# Fitting a minibinder to a Dyadobacter protein

The starting design is a helical minibinder of 74 residues that rests mainly on its second and third helices against its target, a putative restriction endonuclease domain-containing protein from Dyadobacter. All structures and outcomes here are model predictions, not laboratory measurements.

Target sequence: MLGNAQTALQEWDLTQIINGKEITSPSPKIYHQKISRKLQRLLEQYVEKHDLGEIYNAPLDVILEENVNRLQPDLIFVSHANRDIIQDWLRGVPDLLVEIVSKSTFQLDTKEKKEIYEKYGVKEYWIVFPEFKKIEVYQLTKNGYILFNAATGTENLKSNMLAGLTFPASIIFE

Starting binder: SKAAIRRRAKRIYRKMKAKGLYDHEDVVKEVEQDLAEFADEPDANLDPDEKHELGFSVMAYLELGEEGAKELLQ

The two are predicted to dock like this:
């Protein structure tokens, strides 16, 4: 007997688990998809050129702690040194994560996921705000996340982990 | 309701501006405080989507100013 589409097979479960609670979000809109694709291309080109590791995109499970925190970030970087987390899904802590915010995920991306990523040790976290045409880059320190870089318009985004990667914020929001 | 969300967002924005608070961590905290402080108002109960929209709306006022936010949120 087959389950229905709403109960999804284990391998097709698109539900996130946030501090033990199952969360579903609306499907992303076209503008979100356009931004994600442009940003993914920029990250992949840099990472491949310098042979730094691998880029992944949602939907894909990042299992930080089984049955407690299972997330699906929009973009994911895993360094070669950290490649052991690359399994059937990502099982462990990626090096860099990106979330692209919508109205329906504002608190989730700016508070709950940020706190989780900080707690588990994600070294760099990007929050992208399409409606404000802004990117914030957080760097993990011993005292938690600090804002490393914020960029809008012609200002250059900079990454601490991907030190040579830079581009004007505006190009992903065009 | 959208009118209730806009009224609350402006109230929170003005309080935050007066206190010199501008980042999204402050927005989330101030939204939670406003919901608790004004729990007895009509339209006080917001569902999860409305809470996200409230936080987003407050941030829009902070980032774009009142005119920019009005244009975005219409």
């Amino acid at each position: 007997m087959l389950g229905n589409a709403q109960t999804a097979l284990q391998e097709w479960d698109l539900t996130q688990i946030i501090n033990g609670k199952e969360i579903t979000s609306p499907s992303p809109k076209i503008y979100h998809q356009k931004i994600s694709r442009k940003l993914q291309r920029l990250l992949e080109q840099y990472v491949e050129k310098h042979d730094l590791g691998e880029i992944y995109n949602a939907p894909l499970d990042v299992i930080l702690e089984e049955n407690v925190n299972r997330l699906q970030p929009d973009l994911i970087f895993v360094s070669h040194a950290n490649r052991d987390i690359i399994q059937d899904w990502l099982r462990g802590v990626p090096d860099l994560l990106v979330e692209i915010v919508s109205k329906s995920t504002f608190q989730l991306d700016t508070k709950e996921k940020k706190e989780i990523y900080e707690k588990y040790g994600v070294k760099e976290y990007w929050i992208v705000f399409p409606e404000f045409k802004k990117i914030e880059v957080y760097q993990l320190t011993k005292n938690g996340y600090i804002l490393f870089n914020a960029a809008t318009g012609t200002e250059n985004l900079k990454s601490n982990m991907l030190a040579g990667l830079t581009f004007p914020a505006s190009i992903i929001f065009e | 309701s959208k009118a209730a969300i806009r009224r609350r967002a402006k109230r929170i924005y003005r309080k935050m501006k007066a206190k010199g608070l501008y980042d999204h961590e402050d927005v989330v905290k101030e939204v939670e405080q406003d919901l608790a402080e004004f729990a007895d108002e009509p339209d006080a109960n917001l569902d999860p989507d409305e809470k996200h929209e409230l936080g987003f709306s407050v941030m829009a006022y902070l980032e774009l100013g009142e005119e920019g936010a009005k244009e975005l949120l219409q």

Residues numbered above 100 belong to the target; all others named here belong to the binder. On helix 2, His24 hydrogen-bonds to Glu136 and Tyr138, and Glu25 forms a salt bridge with Lys114. On helix 3, His52 hydrogen-bonds to the backbone of Phe106 and Gln107, Phe56 and Met59 lie against Phe106 and Phe132, and Glu63 pairs with Lys134. Each design is made from and compared with the current lead, initially this starting binder.

## Helix 3 and its neighbours

What consequence do leucine in place of His52 and phenylalanine in place of Leu64 have for binding? Predicted binding becomes weaker. No reliable pose emerges, so any explanation is an inference. Leucine's side chain cannot make histidine's hydrogen bonds to the target backbone, and phenylalanine may crowd Phe132, which Leu64 only grazes.

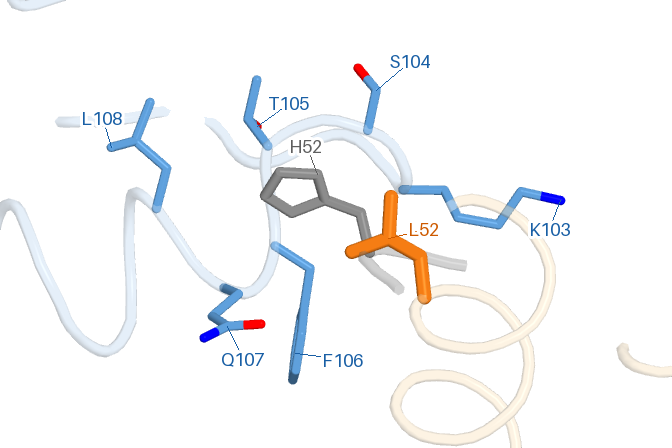
Leucine (orange) in place of His52 (gray), with target residues Lys103 to Leu108 in blue. The close-ups each come from a single predicted structure, whose polar contacts are dashed; the text goes by what most predictions agree on, which may be fewer bonds.

What's the verdict on valine in place of both Glu53 and Met59? Unfavourable, with far weaker predicted binding. The complex is uncertain, but short, branched valine probably cannot reach Phe106 and Phe132 as methionine does. Losing Glu53 also removes a negative charge near Lys103, and valine suits helices poorly.

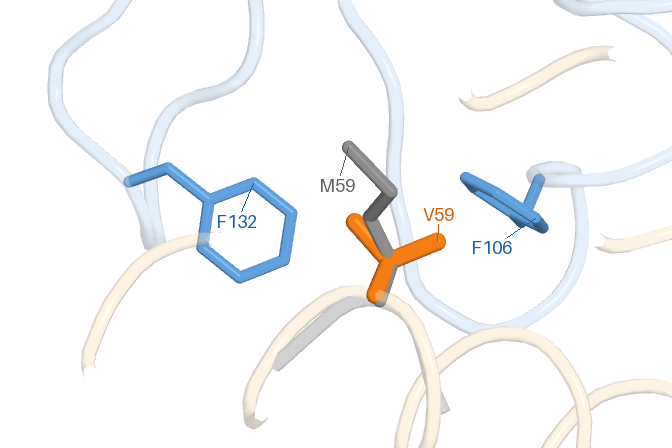
Valine in place of Met59, beside target Phe106 and Phe132.

How is the favourability of binding affected by glutamine in place of His52 and asparagine in place of Leu72? It is essentially unaffected in the model, and the current lead stays. Gln52 loses touch with Leu108 but keeps the hydrogen bonds to the target backbone, which may be why it is tolerated. Asn72 trades packing against Glu131 for a backbone hydrogen bond with Lys103.

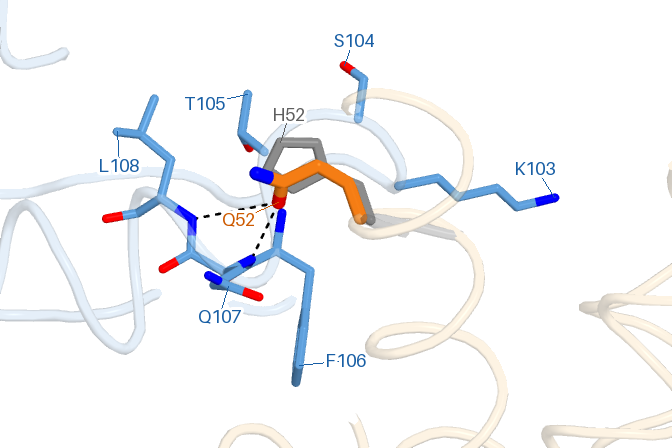
Glutamine in place of His52, beside target residues Lys103 to Leu108.

With aspartate in place of Glu25 and phenylalanine in place of Met59, which way does binding move? Downward: predicted binding deteriorates. The new contacts cannot be read with confidence. A rigid ring may fit against Phe106 and Phe132 less easily than flexible methionine, or the shorter acid may reach Lys114 less well.

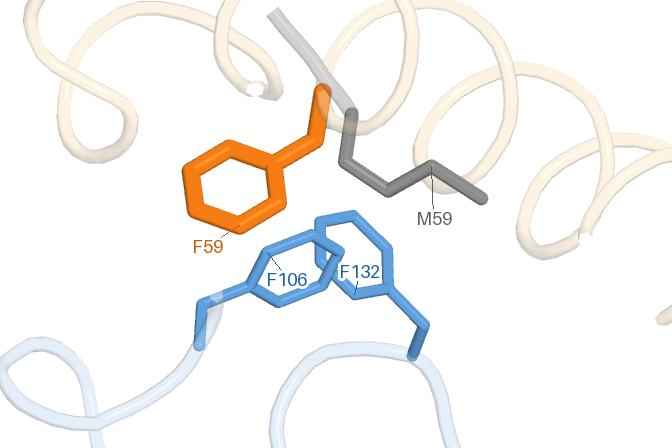
Phenylalanine in place of Met59, beside target Phe106 and Phe132.

What follows from histidine in place of Glu32 and glutamine in place of Phe56? Computed binding becomes far weaker, with no dependable pose. Glu32 only brushes Gln107 and Lys111, whereas Phe56 nestles among Lys103, Phe106, Glu131 and Phe132. A polar amide plausibly serves that site poorly, though the two mutations are not tested apart.

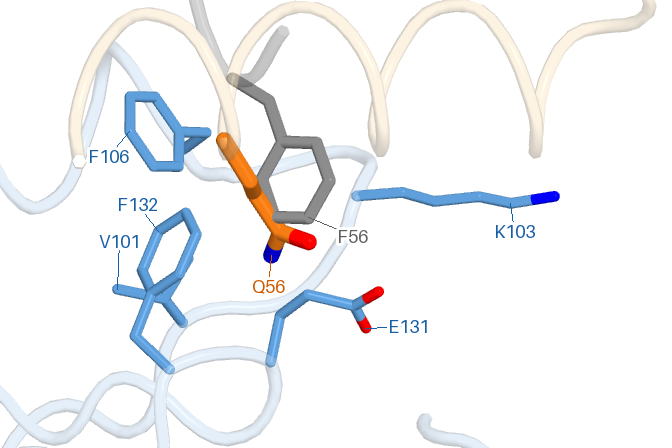
Glutamine in place of Phe56, among target Lys103, Phe106, Glu131 and Phe132.

What's the verdict on tyrosine in place of both Glu53 and Leu72? Unfavourable: binding is predicted to be far weaker. In the current lead, Glu53 sits at the edge of Lys103 and Leu72 leans on Glu131. Bulky rings may not fit there, but the variant's placement is too uncertain to tell.

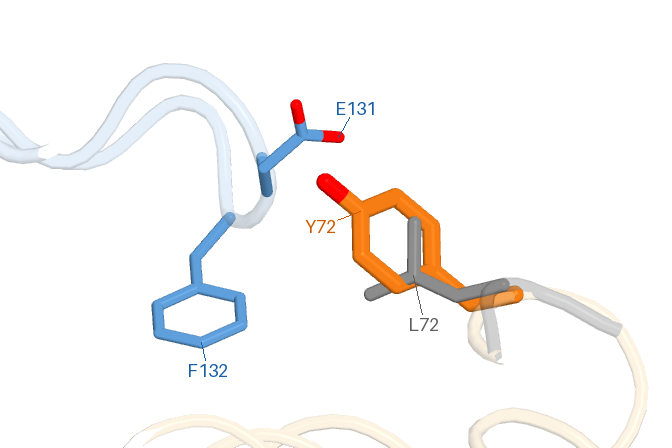
Tyrosine in place of Leu72, laid onto the earlier design's pose beside target Glu131 and Phe132.

How does the favourability of binding respond to serine in place of Tyr22 and asparagine in place of His52? It goes up in the model, and this design becomes the current lead. Asn52 keeps the hydrogen bonds to the backbone of Phe106 and Gln107 and adds one to that of Ser104, suggesting that a compact amide suits this site. Position 22 has no lasting target contact before or after, though it may contribute indirectly. Elsewhere, Leu72 gains contact with Phe132, while His24 leaves Phe129.

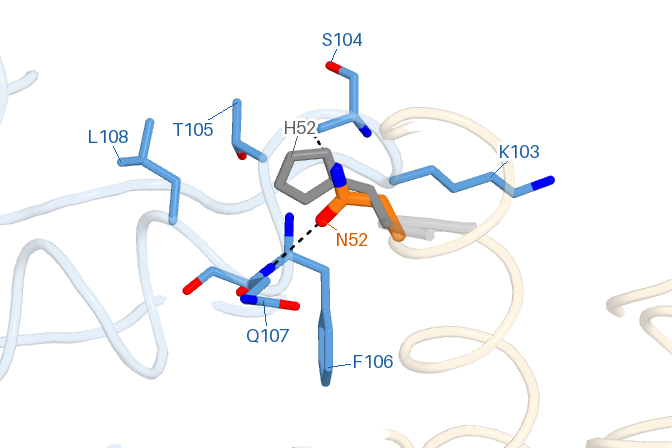
Asparagine in place of His52, beside target residues Lys103 to Leu108.

With serine in place of Asp23 and leucine in place of Lys51, which way does binding move? Neither way appreciably, by prediction, so neither mutation is kept. Position 23 stays clear of the target, and Leu51 merely skims Gln107. Salt bridges appear from Glu32 to Lys111 and from Glu53 to Lys103, perhaps offset by Val27 losing contact with Phe106.

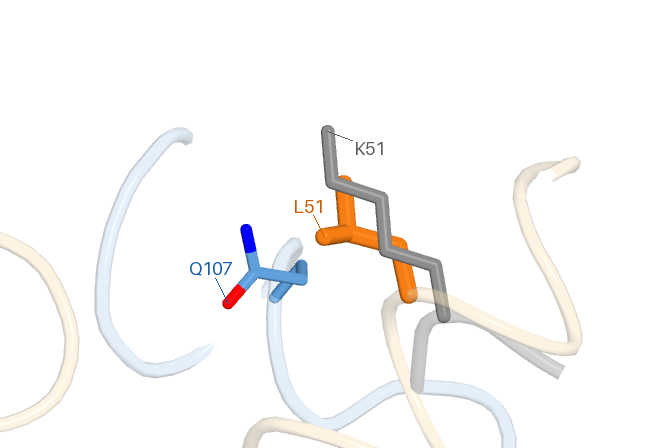
Leucine in place of Lys51, near target Gln107.

What consequence do phenylalanine in place of Ala60 and glutamine in place of Glu63 have? Predicted binding becomes far weaker, and the binder cannot be placed reliably. Ala60 already sits against Phe132, probably leaving little room for a ring, while neutral glutamine cannot preserve the salt bridge to Lys134.

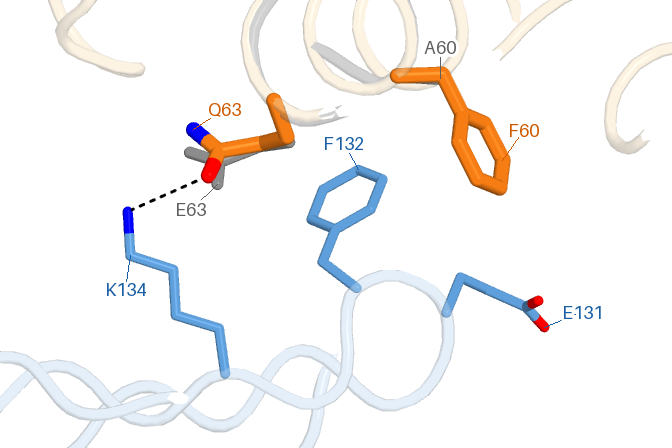
Glutamine in place of Glu63 and phenylalanine in place of Ala60, beside target Glu131, Phe132 and Lys134.

What's the verdict on phenylalanine in place of Glu32 and methionine in place of Phe56? Unfavourable, with weaker modelled binding. Phe32 settles against Gln107 but removes an acid near Lys111. Met56 still meets Phe106, Glu131 and Phe132 but loses Lys103, so it may fill the site less completely than a ring.

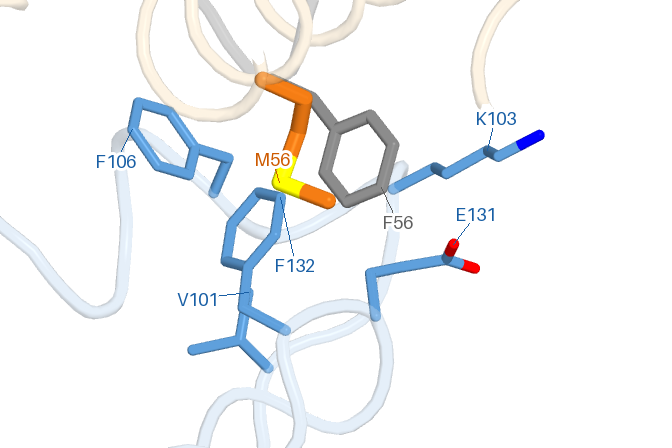
Methionine in place of Phe56, among target Lys103, Phe106, Glu131 and Phe132.

How is the favourability of binding affected by glutamine in place of Asn52 and aspartate in place of Glu63? It is predicted to go down, and no trustworthy pose results. Both mutations keep the functional group and alter its reach. The longer amide may miss the Ser104 backbone, as it does in the earlier glutamine design, and the shorter acid may fall short of Lys134.

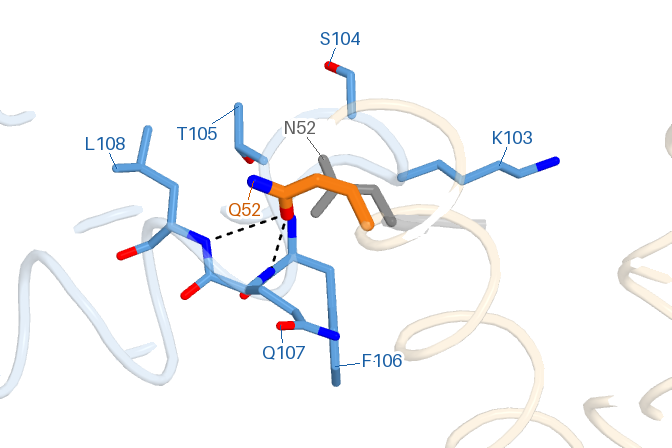
Glutamine in place of Asn52, beside target residues Lys103 to Leu108.

Which direction does binding take with lysine in place of Gly55 and methionine in place of Glu63? Downward: computed binding deteriorates. Where glycine hardly meets Phe106, Lys55 lies against it and hydrogen-bonds to Gln107. Met63 keeps its packing but lacks the salt bridge, and Asn52 exchanges its bonds to the Ser104 and Phe106 backbone for one to Lys103. These losses seem to outweigh the gains.

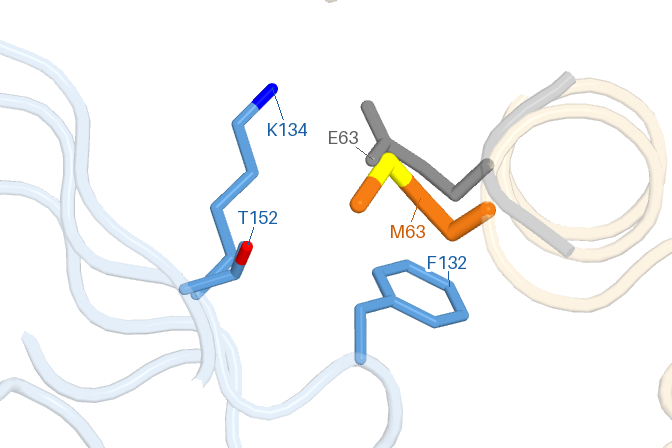
Methionine in place of Glu63, near target Phe132, Lys134 and Thr152.

## The start of helix 2 and the target's strands

What happens to binding with serine in place of both Asp23 and His24? It becomes far stronger in the prediction, and this design is now the current lead. Ser24 keeps the hydrogen bonds to Glu136 and Tyr138, touches Phe129 and adds a backbone hydrogen bond with Glu136. Further backbone hydrogen bonds join Ser22 to Lys134 and Glu25 to Tyr138, although Asn52 loses its bond to Phe106. Smaller side chains appear to let this segment draw closer to the strands. Ser23 makes only glancing contact and brings no gain in its earlier pairing, which points toward Ser24 without isolating it.

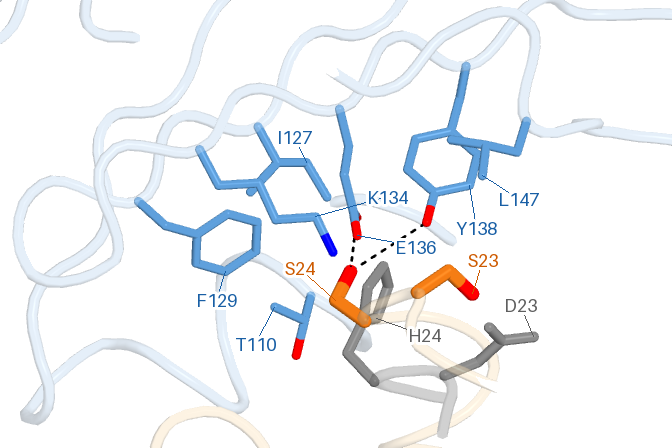
Serine in place of both His24 and Asp23, facing target Thr110, Phe129, Lys134, Glu136 and Tyr138.

What's the verdict on aspartate in place of Glu25 and glutamate in place of Pro42? Neutral: predicted binding is about the same, and the current lead stays. Asp25 preserves the salt bridge to Lys114 and the backbone hydrogen bond with Tyr138, while loop position 42 remains off the interface. This hints that Phe59 is the costlier mutation in the earlier Asp25 design, though the backgrounds differ.

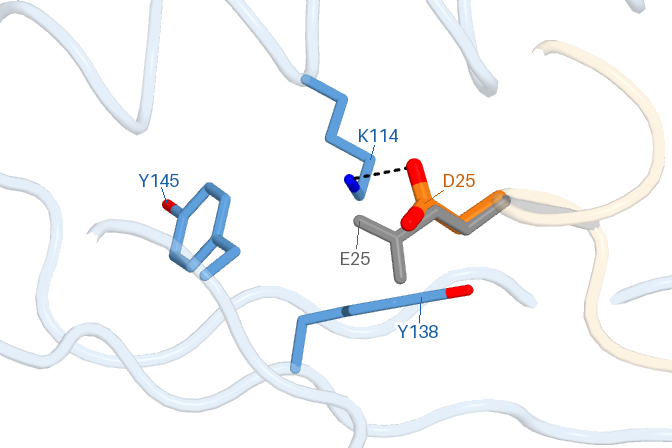
Aspartate in place of Glu25, beside target Lys114, Tyr138 and Tyr145.

## The surface around target Phe132

How is the favourability of binding affected by tryptophan in place of Met59 and isoleucine in place of Glu63? It goes down in the model. Trp59 keeps methionine's partners and also reaches Glu136, but Ile63 loses Lys134 altogether. Ser22 also loses its bond to Lys134, Ser24 leaves Thr110 and Val27 leaves Phe106, perhaps because the large ring nudges helix 2 away.

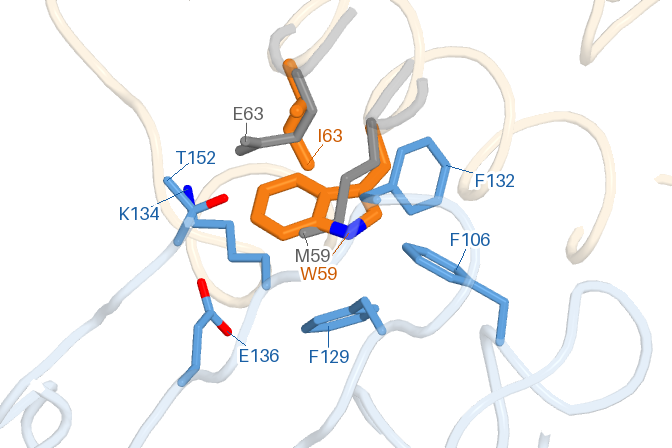
Tryptophan in place of Met59 and isoleucine in place of Glu63, beside target Phe106, Phe129, Phe132, Lys134 and Glu136.

## The whole interface

The best design carries serine in place of Tyr22, Asp23 and His24, and asparagine in place of His52. It is predicted to bind far better than the start, with a confidently modelled interface.

Final binder: SKAAIRRRAKRIYRKMKAKGLSSSEDVVKEVEQDLAEFADEPDANLDPDEKNELGFSVMAYLELGEEGAKELLQ

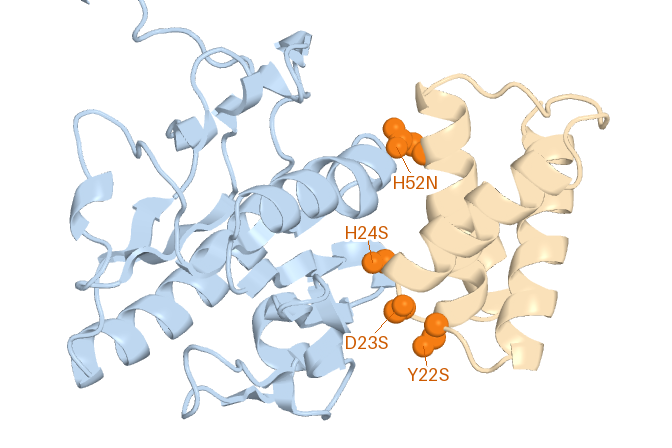
The final complex, with the target pale blue, the binder pale orange and side chains that differ from the start as orange spheres.

The predictions favour a hydrophobic centre with closely fitted polar contacts on either side. In the centre, aromatic Phe56, flexible Met59 and small Ala60 cover the patch formed by target Phe106 and Phe132. On one side, asparagine at 52 bonds to the target backbone at Ser104 and Gln107. On the other, small polar residues at 22 to 24 go with backbone hydrogen bonds to Lys134, Glu136 and Tyr138. Acids at 25, 32, 53 and 63 meet the target's lysines, with either acid tolerated at 25 and glutamate preferred at 63.

Because the mutations come in pairs, these preferences remain inferences. Within that limit, the predictions argue against a nonpolar residue at 52, losing the ring at 56, branched or aromatic residues at 59, added bulk at 60, and removing the acids that face the target's lysines.